# Designing a nanobody against a Coregonus TLDc domain

The surface this nanobody covers is a patch of loops and neighboring strands, mixing acidic and hydrophobic side chains. It belongs to a TLDc domain-containing protein from Coregonus, and the sequence shown may be just one domain of it.

Target: MGGMDCSTSTLTVIRDNYGQVFGAFCPTTLRISLSYYGTGHTFLFSFSPQLQVYEWKFSNSFFVKGSPDYLAFGGGGGLFGLWLDDGLIHGRSQRCDTFDNDVLSSSDDFLINDLEVWAIS

Starting nanobody: QVQLVESGGGLVQPGGSLRLSCAASGFTISDYGMYWVRQAPGKGPEWLSHMSASSGTTKYTDSVKGRFTISRDNAKNTLYLQMNSLKPDDTAVYYCVAGTWLSLGTKYWGQGTQVTVSS

Structure prediction before any mutation:
Amino acid sequence: MGGMDCSTSTLTVIRDNYGQVFGAFCPTTLRISLSYYGTGHTFLFSFSPQLQVYEWKFSNSFFVKGSPDYLAFGGGGGLFGLWLDDGLIHGRSQRCDTFDNDVLSSSDDFLINDLEVWAIS
Amino acid sequence: QVQLVESGGGLVQPGGSLRLSCAASGFTISDYGMYWVRQAPGKGPEWLSHMSASSGTTKYTDSVKGRFTISRDNAKNTLYLQMNSLKPDDTAVYYCVAGTWLSLGTKYWGQGTQVTVSS
């Protein structure tokens, strides 16, 4: 992965009910897992008001979590950088230790108006 | 093949109660996030309640918290919304919605059931 060969990376892009655009990059496909996965190449981003990229702060390895009940990026202390519910209807964003991110939406809680997931090789 | 069918709507007076049902076929409701959403005339959809697929954890929007209760019966593959203390502002078409993030945003919607709260 990374510099050795092409692998499938995933870019998740969200436009919320406030009109804000943000998301996450993950160096692997999204899947159900009992534990966090991904690598330190995982990052969060926001376009509001200008492009901001939140990279790994080397604080923990809590990059991506996929459970039947939610999909999340970044963690620590019970907080998620970007959290999406099982139906991709409701989301949350809070500052998390992994990325030391700003809240990605205009509010901690948001509704997902549009979502795109891109496979990148 | 996949179908969600709501029922139980109708006309009630303010302060009254209704129980909506959503019968699912073609999939198992406990594998999906299940939602109730309503749409009043001339307004956008309002997402009211959610039941998580695996854990069955429930959440409610503030406008219905304490008055509405989401539940499911997995043996009947049916989702419910118990609506108490109904107000004229609750008048809307009510939809049952199912989704999973594994389908990357594909959602299944019922046809809706009309609830009218009026004296």
């Amino acid at each position: 992965m990374g510099g050795m060969d092409c692998s499938t990376s995933t870019l998740t892009v969200i436009r919320d009910n406030y009109g804000q655009v943000f998301g996450a990059f993950c160096p692997t496909t999204l899947r159900i897992s009992l534990s966090y996965y991904g690598t330190g190449h995982t990052f969060l981003f926001s376009f509001s008001p200008q492009l901001q990229v939140y990279e790994w702060k080397f604080s923990n390895s809590f990059f991506v979590k996929g459970s039947p009940d939610y999909l999340a990026f970044g963690g620590g202390g019970g907080l998620f950088g970007l959290w999406l519910d099982d139906g991709l209807i409701h989301g949350r964003s809070q500052r998390c230790d992994t990325f030391d991110n700003d809240v990605l939406s205009s509010s901690d809680d948001f509704l997902i108006n549009d979502l795109e997931v891109w496979a990148i090789s | 093949q996949v179908q969600l069918v709501e029922s139980g709507g109708g006309l009630v007076q303010p302060g009254g109660s209704l129980r909506l049902s959503c019968a699912a076929s073609g999939f198992t409701i406990s594998d999906y996030g299940m939602y109730w959403v309503r749409q009043a005339p001339g307004k956008g959809p309002e997402w009211l309640s959610h039941m998580s697929a695996s854990s069955g954890t429930t959440k409610y929007t503030d406008s219905v918290k304490g008055r509405f209760t989401i539940s499911r019966d997995n043996a009947k593959n049916t989702l419910y919304l118990q609506m108490n203390s109904l107000k004229p502002d609750d008048t809307a078409v009510y939809y049952c919605v199912a989704g999973t993030w594994l389908s990357l945003g594909t959602k299944y919607w019922g046809q809706g059931t009309q609830v009218t709260v009026s004296s």

All structures and outcomes here come from comparing computer predictions, and none is measured. Residues are numbered sequentially along each chain, without an antibody numbering scheme. Every change is made in the binder, and each round is compared with the parent sequence, the best design up to that point.

## Round 1

Q: Binder W101, in CDR3, nestles among target L30, R31, I32, G66, Y70, L71, D86 and L88, and hydrogen-bonds to the backbone of S67, Y70 and D86. What does W101V do?

A: Predicted binding is greatly reduced, so the parent sequence stays. Valine keeps only the backbone bond to target D86 and the contact with L88. It is probably too small for this pocket, and it lacks tryptophan's ring NH.

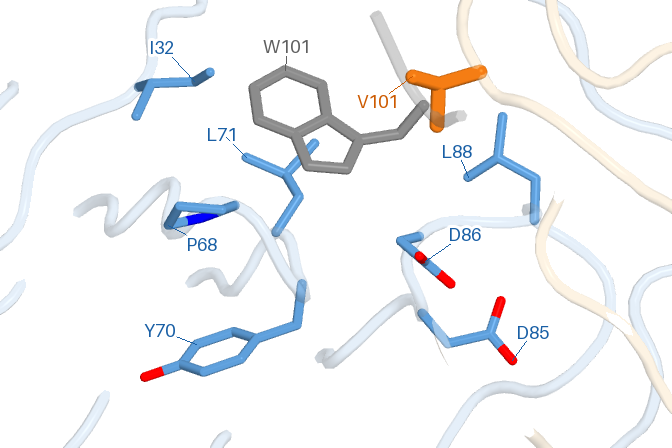
W101V near target I32, Y70, L71 and L88, with the old side chain gray, the new one orange and target residues blue. Dashes in these pictures mark polar contacts in a single prediction; the text goes by what most predictions agree on, which may be fewer bonds.

## Round 2

Q: In CDR3, T100 grazes target D86 and G87, while G105 grazes target L88. How does T100D+G105Y fare?

A: Computed binding goes down, and the pair is dropped. D100 still only brushes the same residues, and Y105 finds no stable contact. An acid near target D86 may be repelled, but either change could be responsible.

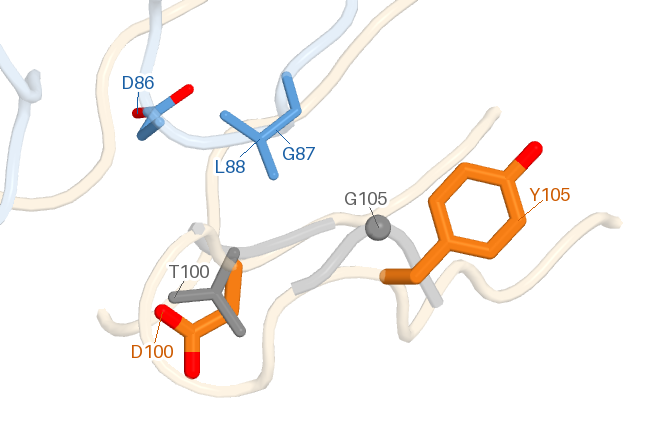
T100D+G105Y with target D86, G87 and L88.

## Round 3

Q: G33 in CDR1 lightly touches target D86. H50 in CDR2 hydrogen-bonds to that residue and rests against target D85. What follows from G33R+H50K?

A: The pair is computed to be highly unfavorable and is discarded. No reliable bound arrangement emerges. Positive charges might seem to suit these aspartates, but one or both long side chains may not fit.

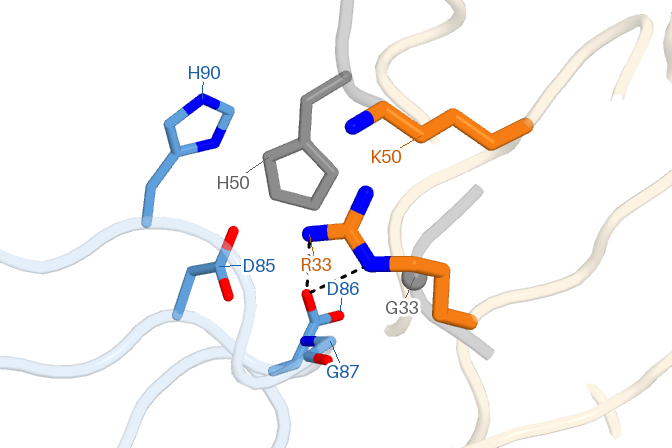
G33R+H50K with target D85, D86, G87 and H90.

## Round 4

Q: G33 sits at the edge of target D86, and W101 fills the pocket by target I32, Y70 and L71. What about G33N+W101L?

A: Predicted binding is sharply reduced, and the parent sequence stands. The model cannot place the binder with confidence. As with valine, losing the large ring is a plausible cause, though N33 may contribute.

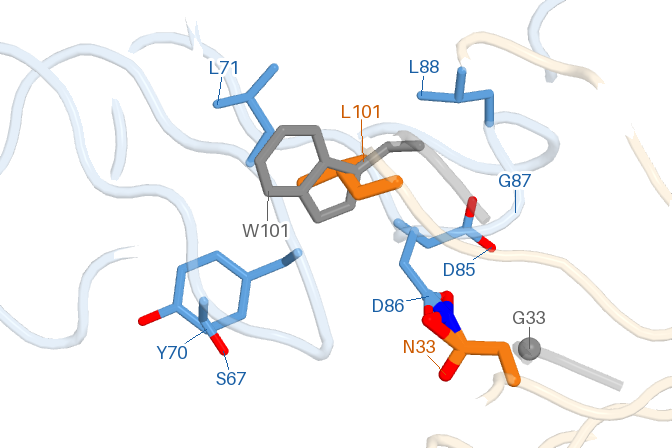
G33N+W101L with target Y70, L71, D86 and L88.

## Round 5

Q: Y35 in CDR1 lies against target D85, G87 and I89, hydrogen-bonding to D85, D86 and the G87 backbone. T100 skims target D86 and G87. What is the effect of Y35Q+T100S?

A: Computed binding goes far down, and neither change is kept. The position of the binder becomes uncertain. Glutamine can form hydrogen bonds but probably cannot replace the ring's flat packing surface; the part S100 plays is unresolved.

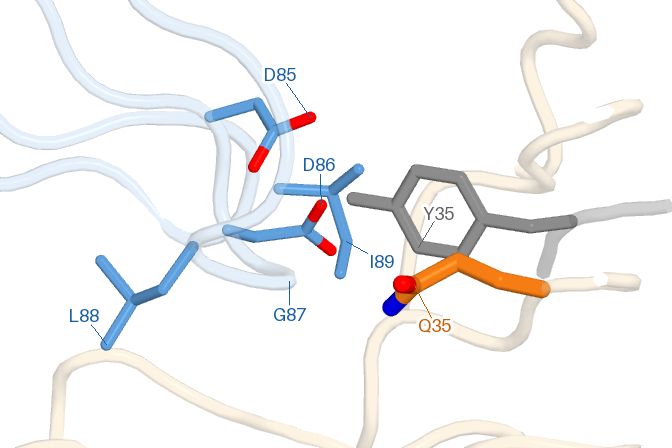
Y35Q with target D85, D86, G87 and I89.

## Round 6

Q: Y35 contacts target D85, D86, G87 and I89, and S52 in CDR2 leans on target D69. How does Y35D+S52R compare?

A: It is computed to be very unfavorable and is set aside. R52 touches target D69 and W83 and forms salt bridges with D85 and D86, but D35 retains only I89. Losing the tyrosine and placing an acid by an acidic loop likely outweighs the new bridges.

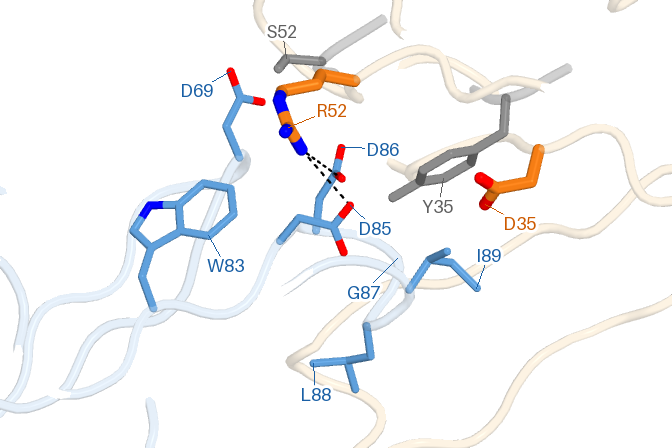
Y35D+S52R with target D69, W83, D85, D86 and I89.

## Round 7

Q: G99 in CDR3 makes only glancing contact with target D86 and G87. What happens with G99R?

A: Predicted binding is strongly reduced, so glycine stays. No dependable complex is modelled. Arginine could complement the nearby acid, but there may be no room for it.

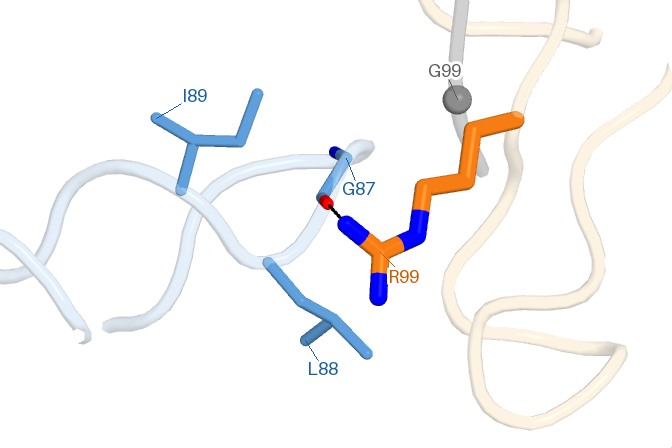
G99R with target G87, L88 and I89.

## Round 8

Q: At the same glycine, beside target D86 and G87, what does G99E do?

A: Computed binding again goes down steeply, with no trustworthy placement, and the change is rejected. Since both charges fare badly, the likelier issue is space or a backbone shape that needs glycine.

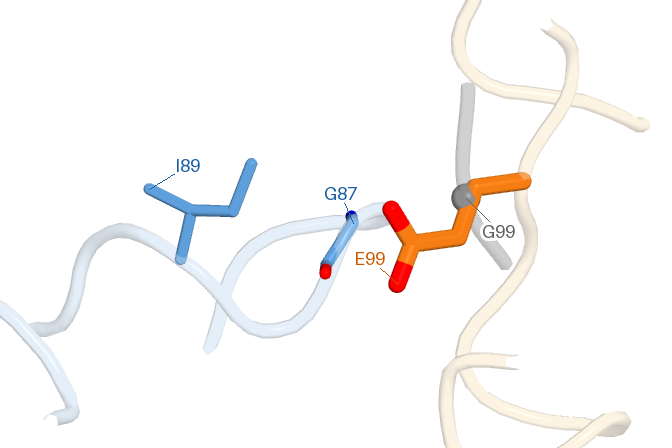
G99E with target G87 and I89.

## Round 9

Q: A53 in CDR2 hydrogen-bonds through its backbone to target D86, and T100 brushes target D86 and G87. What comes of A53G+T100K?

A: Predicted binding is improved, and this becomes the parent sequence. G53 keeps its bond, and K100 adds a backbone-to-backbone bond with target D86. Meanwhile binder Y35 loses its bond to D86, and L102 loosens from target I32. Glycine's flexibility or lysine's charge near the acidic loop may help, but their effects cannot be separated.

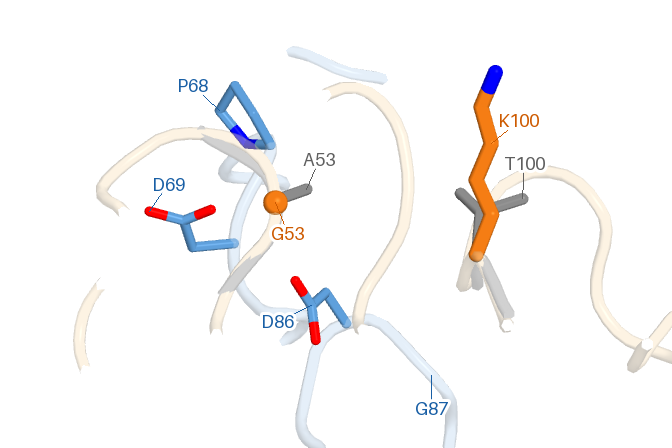
A53G+T100K with target P68, D69, D86 and G87.

## Round 10

Q: L104 in CDR3 rests on target V117. How does L104A fare?

A: Predicted binding is essentially unchanged, and the parent sequence keeps its leucine. Alanine makes no lasting target contact, which suggests that leucine's contact contributes little.

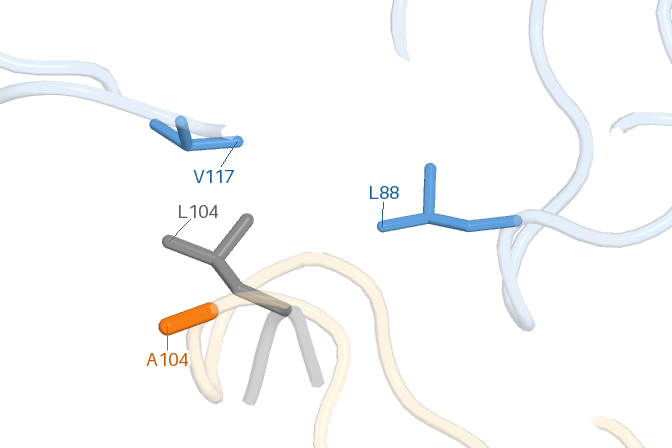
L104A with target L88 and V117.

## Round 11

Q: Y35 now lies against target D85, G87, I89 and H90, hydrogen-bonding to D85 and the G87 backbone. What does Y35L do?

A: This single change is computed to be highly unfavorable and is not kept. The model finds no convincing way to seat the binder. Hydrophobic bulk apparently cannot substitute for an aromatic ring with a hydroxyl.

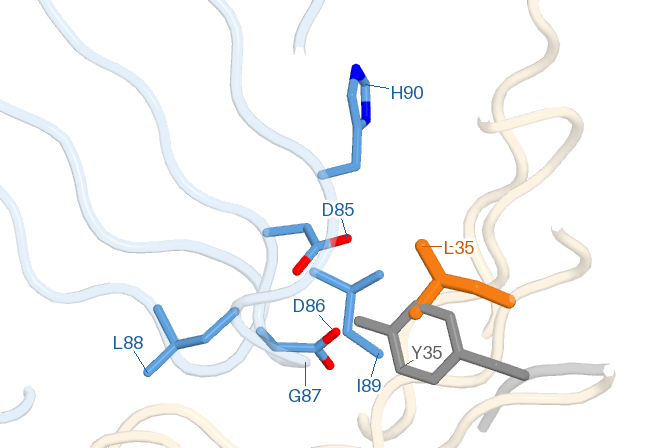
Y35L with target D85, G87, I89 and H90.

## Round 12

Q: H50 presses against target D85 and hydrogen-bonds to D86. What is the effect of H50N?

A: Computed binding goes down markedly, so histidine remains. Asparagine only grazes target D85 and H90, and framework W47 shifts from target I89 to H90. The shorter amide seems unable to supply both the packing and the bond to D86.

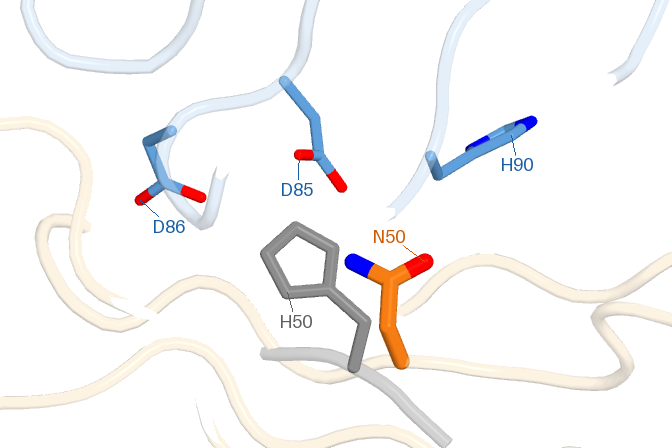
H50N with target D85, D86 and H90.

## Round 13

Q: S52 touches target D69, while S103 in CDR3 has no consistent target contact. What follows from S52M+S103E?

A: The pair is computed to be favorable, and both changes join the parent sequence. M52 keeps target D69 and also reaches W83 and D86, while E103 stays clear of the target. Methionine's added packing is a plausible reason, though neither change is tested alone.

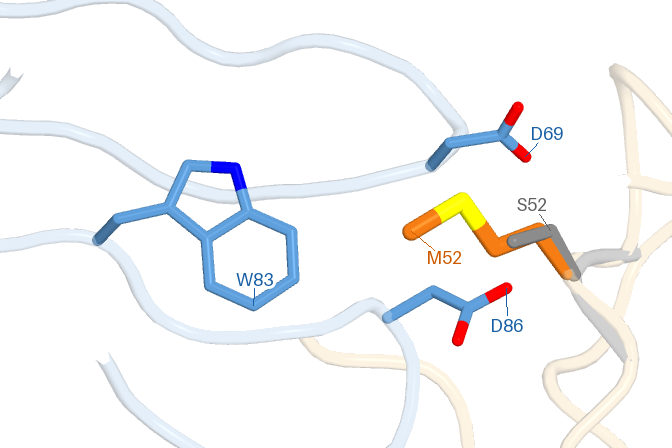
S52M with target D69, W83 and D86.

## Round 14

Q: In CDR3, L102 lightly touches target L30, R31 and I32, and K107 lies on target I89. How does L102E+K107F compare?

A: Predicted binding is reduced, and the parent sequence stays. E102 contacts target I32 and F107 contacts G87 and I89, but binder K100 loses its backbone bond to target D86. Making the binder more negative near an acidic patch may hurt, although the contacts do not settle the cause.

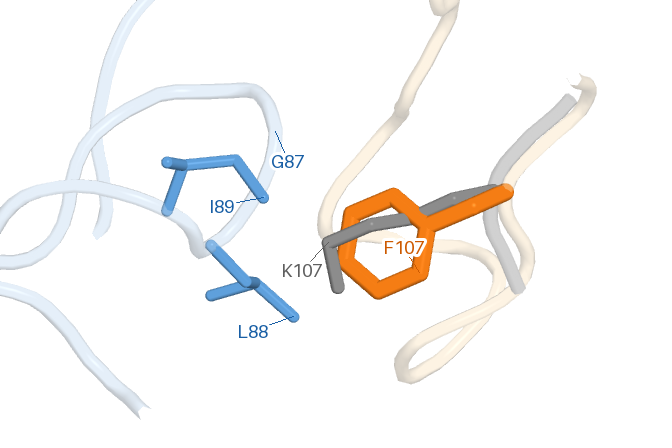
K107F with target G87, L88 and I89.

## Round 15

Q: H50 engages target D85 and D86, and S55 in CDR2 hydrogen-bonds to target D69 through both backbone and side chain. What about H50F+S55P?

A: Computed binding goes far down, and both are dropped. F50 moves onto target I89, H90 and L111, P55 loses touch with the target, and binder M52 leaves D69 and D86. Neither new residue can donate a hydrogen bond, which likely loosens CDR2 despite a new salt bridge from binder K59 to target D109.

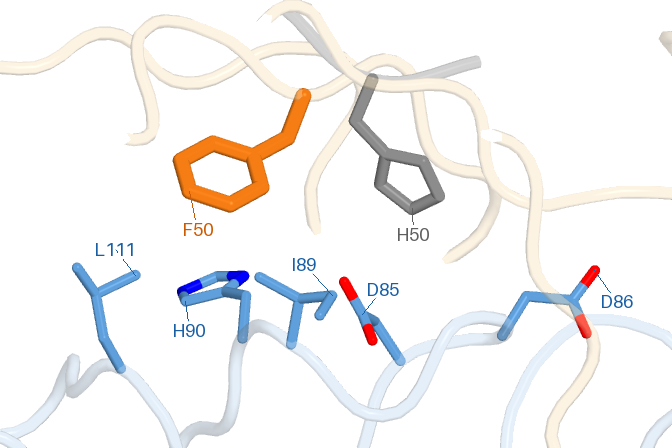
H50F with target D85, D86, I89, H90 and L111.

## Round 16

Q: The backbones of G53 and S54 hydrogen-bond to target D86 and D69, respectively. What does G53K+S54N do?

A: Predicted binding is greatly reduced, and the pair is discarded. K53 keeps the D86 bond, but N54 bonds to the backbone of target P68 instead of to D69. Binder G33 loses a backbone bond to D86, and Y35 stops packing against target G87. Larger side chains in this turn may push the binder out of position.

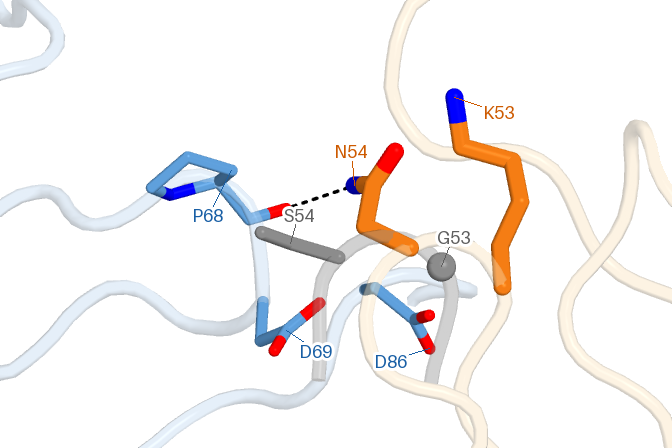
G53K+S54N with target P68, D69 and D86.

## Round 17

Q: G99 skims target D86 and G87, and G105 skims target L88. What happens with G99P+G105Y?

A: The combination is computed to be very unfavorable and is left behind. No bound arrangement is predicted with confidence. Either change could distort CDR3, and proline's restricted backbone is an especially big departure from glycine.

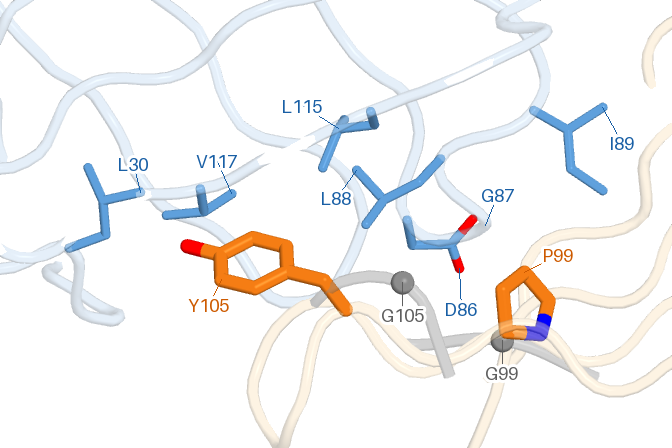
G99P+G105Y with target D86, G87, L88 and I89.

## Round 18

Q: L104 sits against target V117. What is the effect of L104P?

A: Computed binding goes up, and proline enters the parent sequence. P104 keeps the V117 contact, binder L102 settles on target I32, and W47 gains target L111, although K100 loses its backbone bond to D86. Since alanine makes little difference here, proline probably helps by shaping the loop.

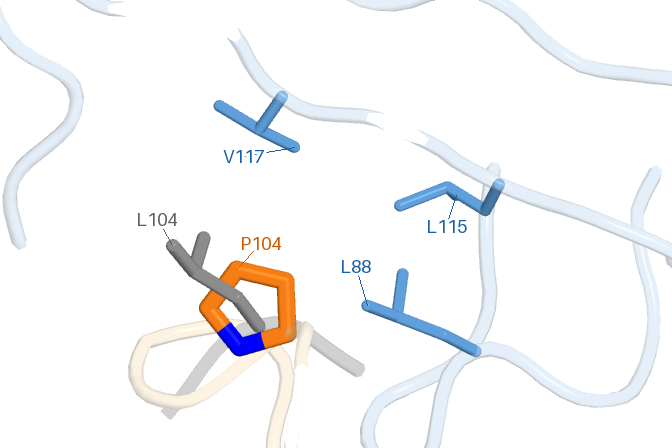
L104P with target L88, L115 and V117.

## Round 19

Q: Y35 still contacts target D85, G87, I89 and H90, with hydrogen bonds to D85 and G87. How does Y35M fare?

A: Predicted binding is heavily reduced, so tyrosine stays. Methionine touches target G87 and I89 but makes neither hydrogen bond. A new bond from binder H50 to target D85 apparently cannot compensate.

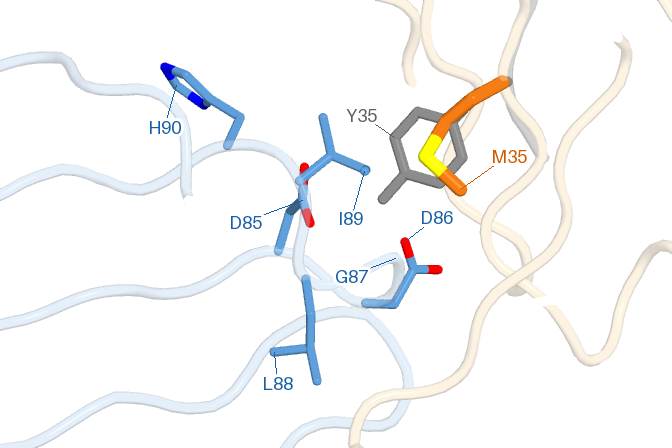
Y35M with target D85, G87, I89 and H90.

## The resulting design

The best design overall comes from round 18 and carries S52M+A53G+T100K+S103E+L104P. Its interface is modelled with confidence, and its predicted binding is much improved over the start.

Final nanobody: QVQLVESGGGLVQPGGSLRLSCAASGFTISDYGMYWVRQAPGKGPEWLSHMMGSSGTTKYTDSVKGRFTISRDNAKNTLYLQMNSLKPDDTAVYYCVAGKWLEPGTKYWGQGTQVTVSS

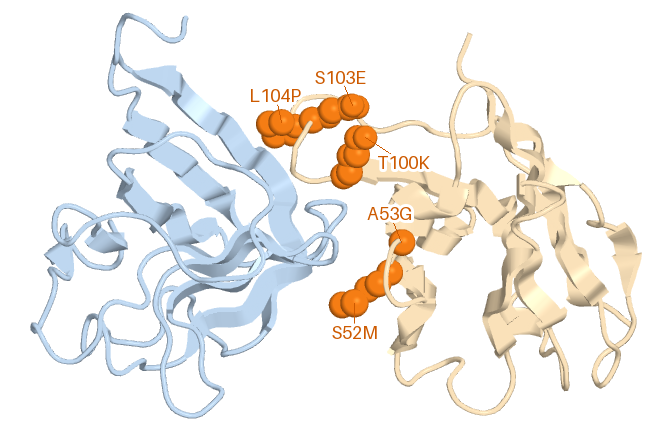
The whole final complex, with the target pale blue, the binder pale orange and the side chains that differ from the start as orange spheres.

## What this target wants

The predictions favor three binder anchors. W101 puts a large, hydrogen-bonding ring in the pocket by target I32, Y70, L71 and L88. Y35 lays a ring along target G87, I89 and H90 while bonding to D85. H50 packs against target D85 and bonds to D86.

Around these, the predictions favor small residues at binder 53 to 55 that preserve hydrogen bonds to target D69 and D86, and proline at 104 beside target V117. Methionine at 52, reaching target W83, and lysine at 100 also appear suitable, though each arrives with another change.

They disfavor replacing the anchors or putting a side chain on G99. Enlarging G33 or G105 also looks risky, on evidence from paired changes only. Finally, avoid relying on charge alone: near these target aspartates, fit and well-placed hydrogen bonds appear to matter more.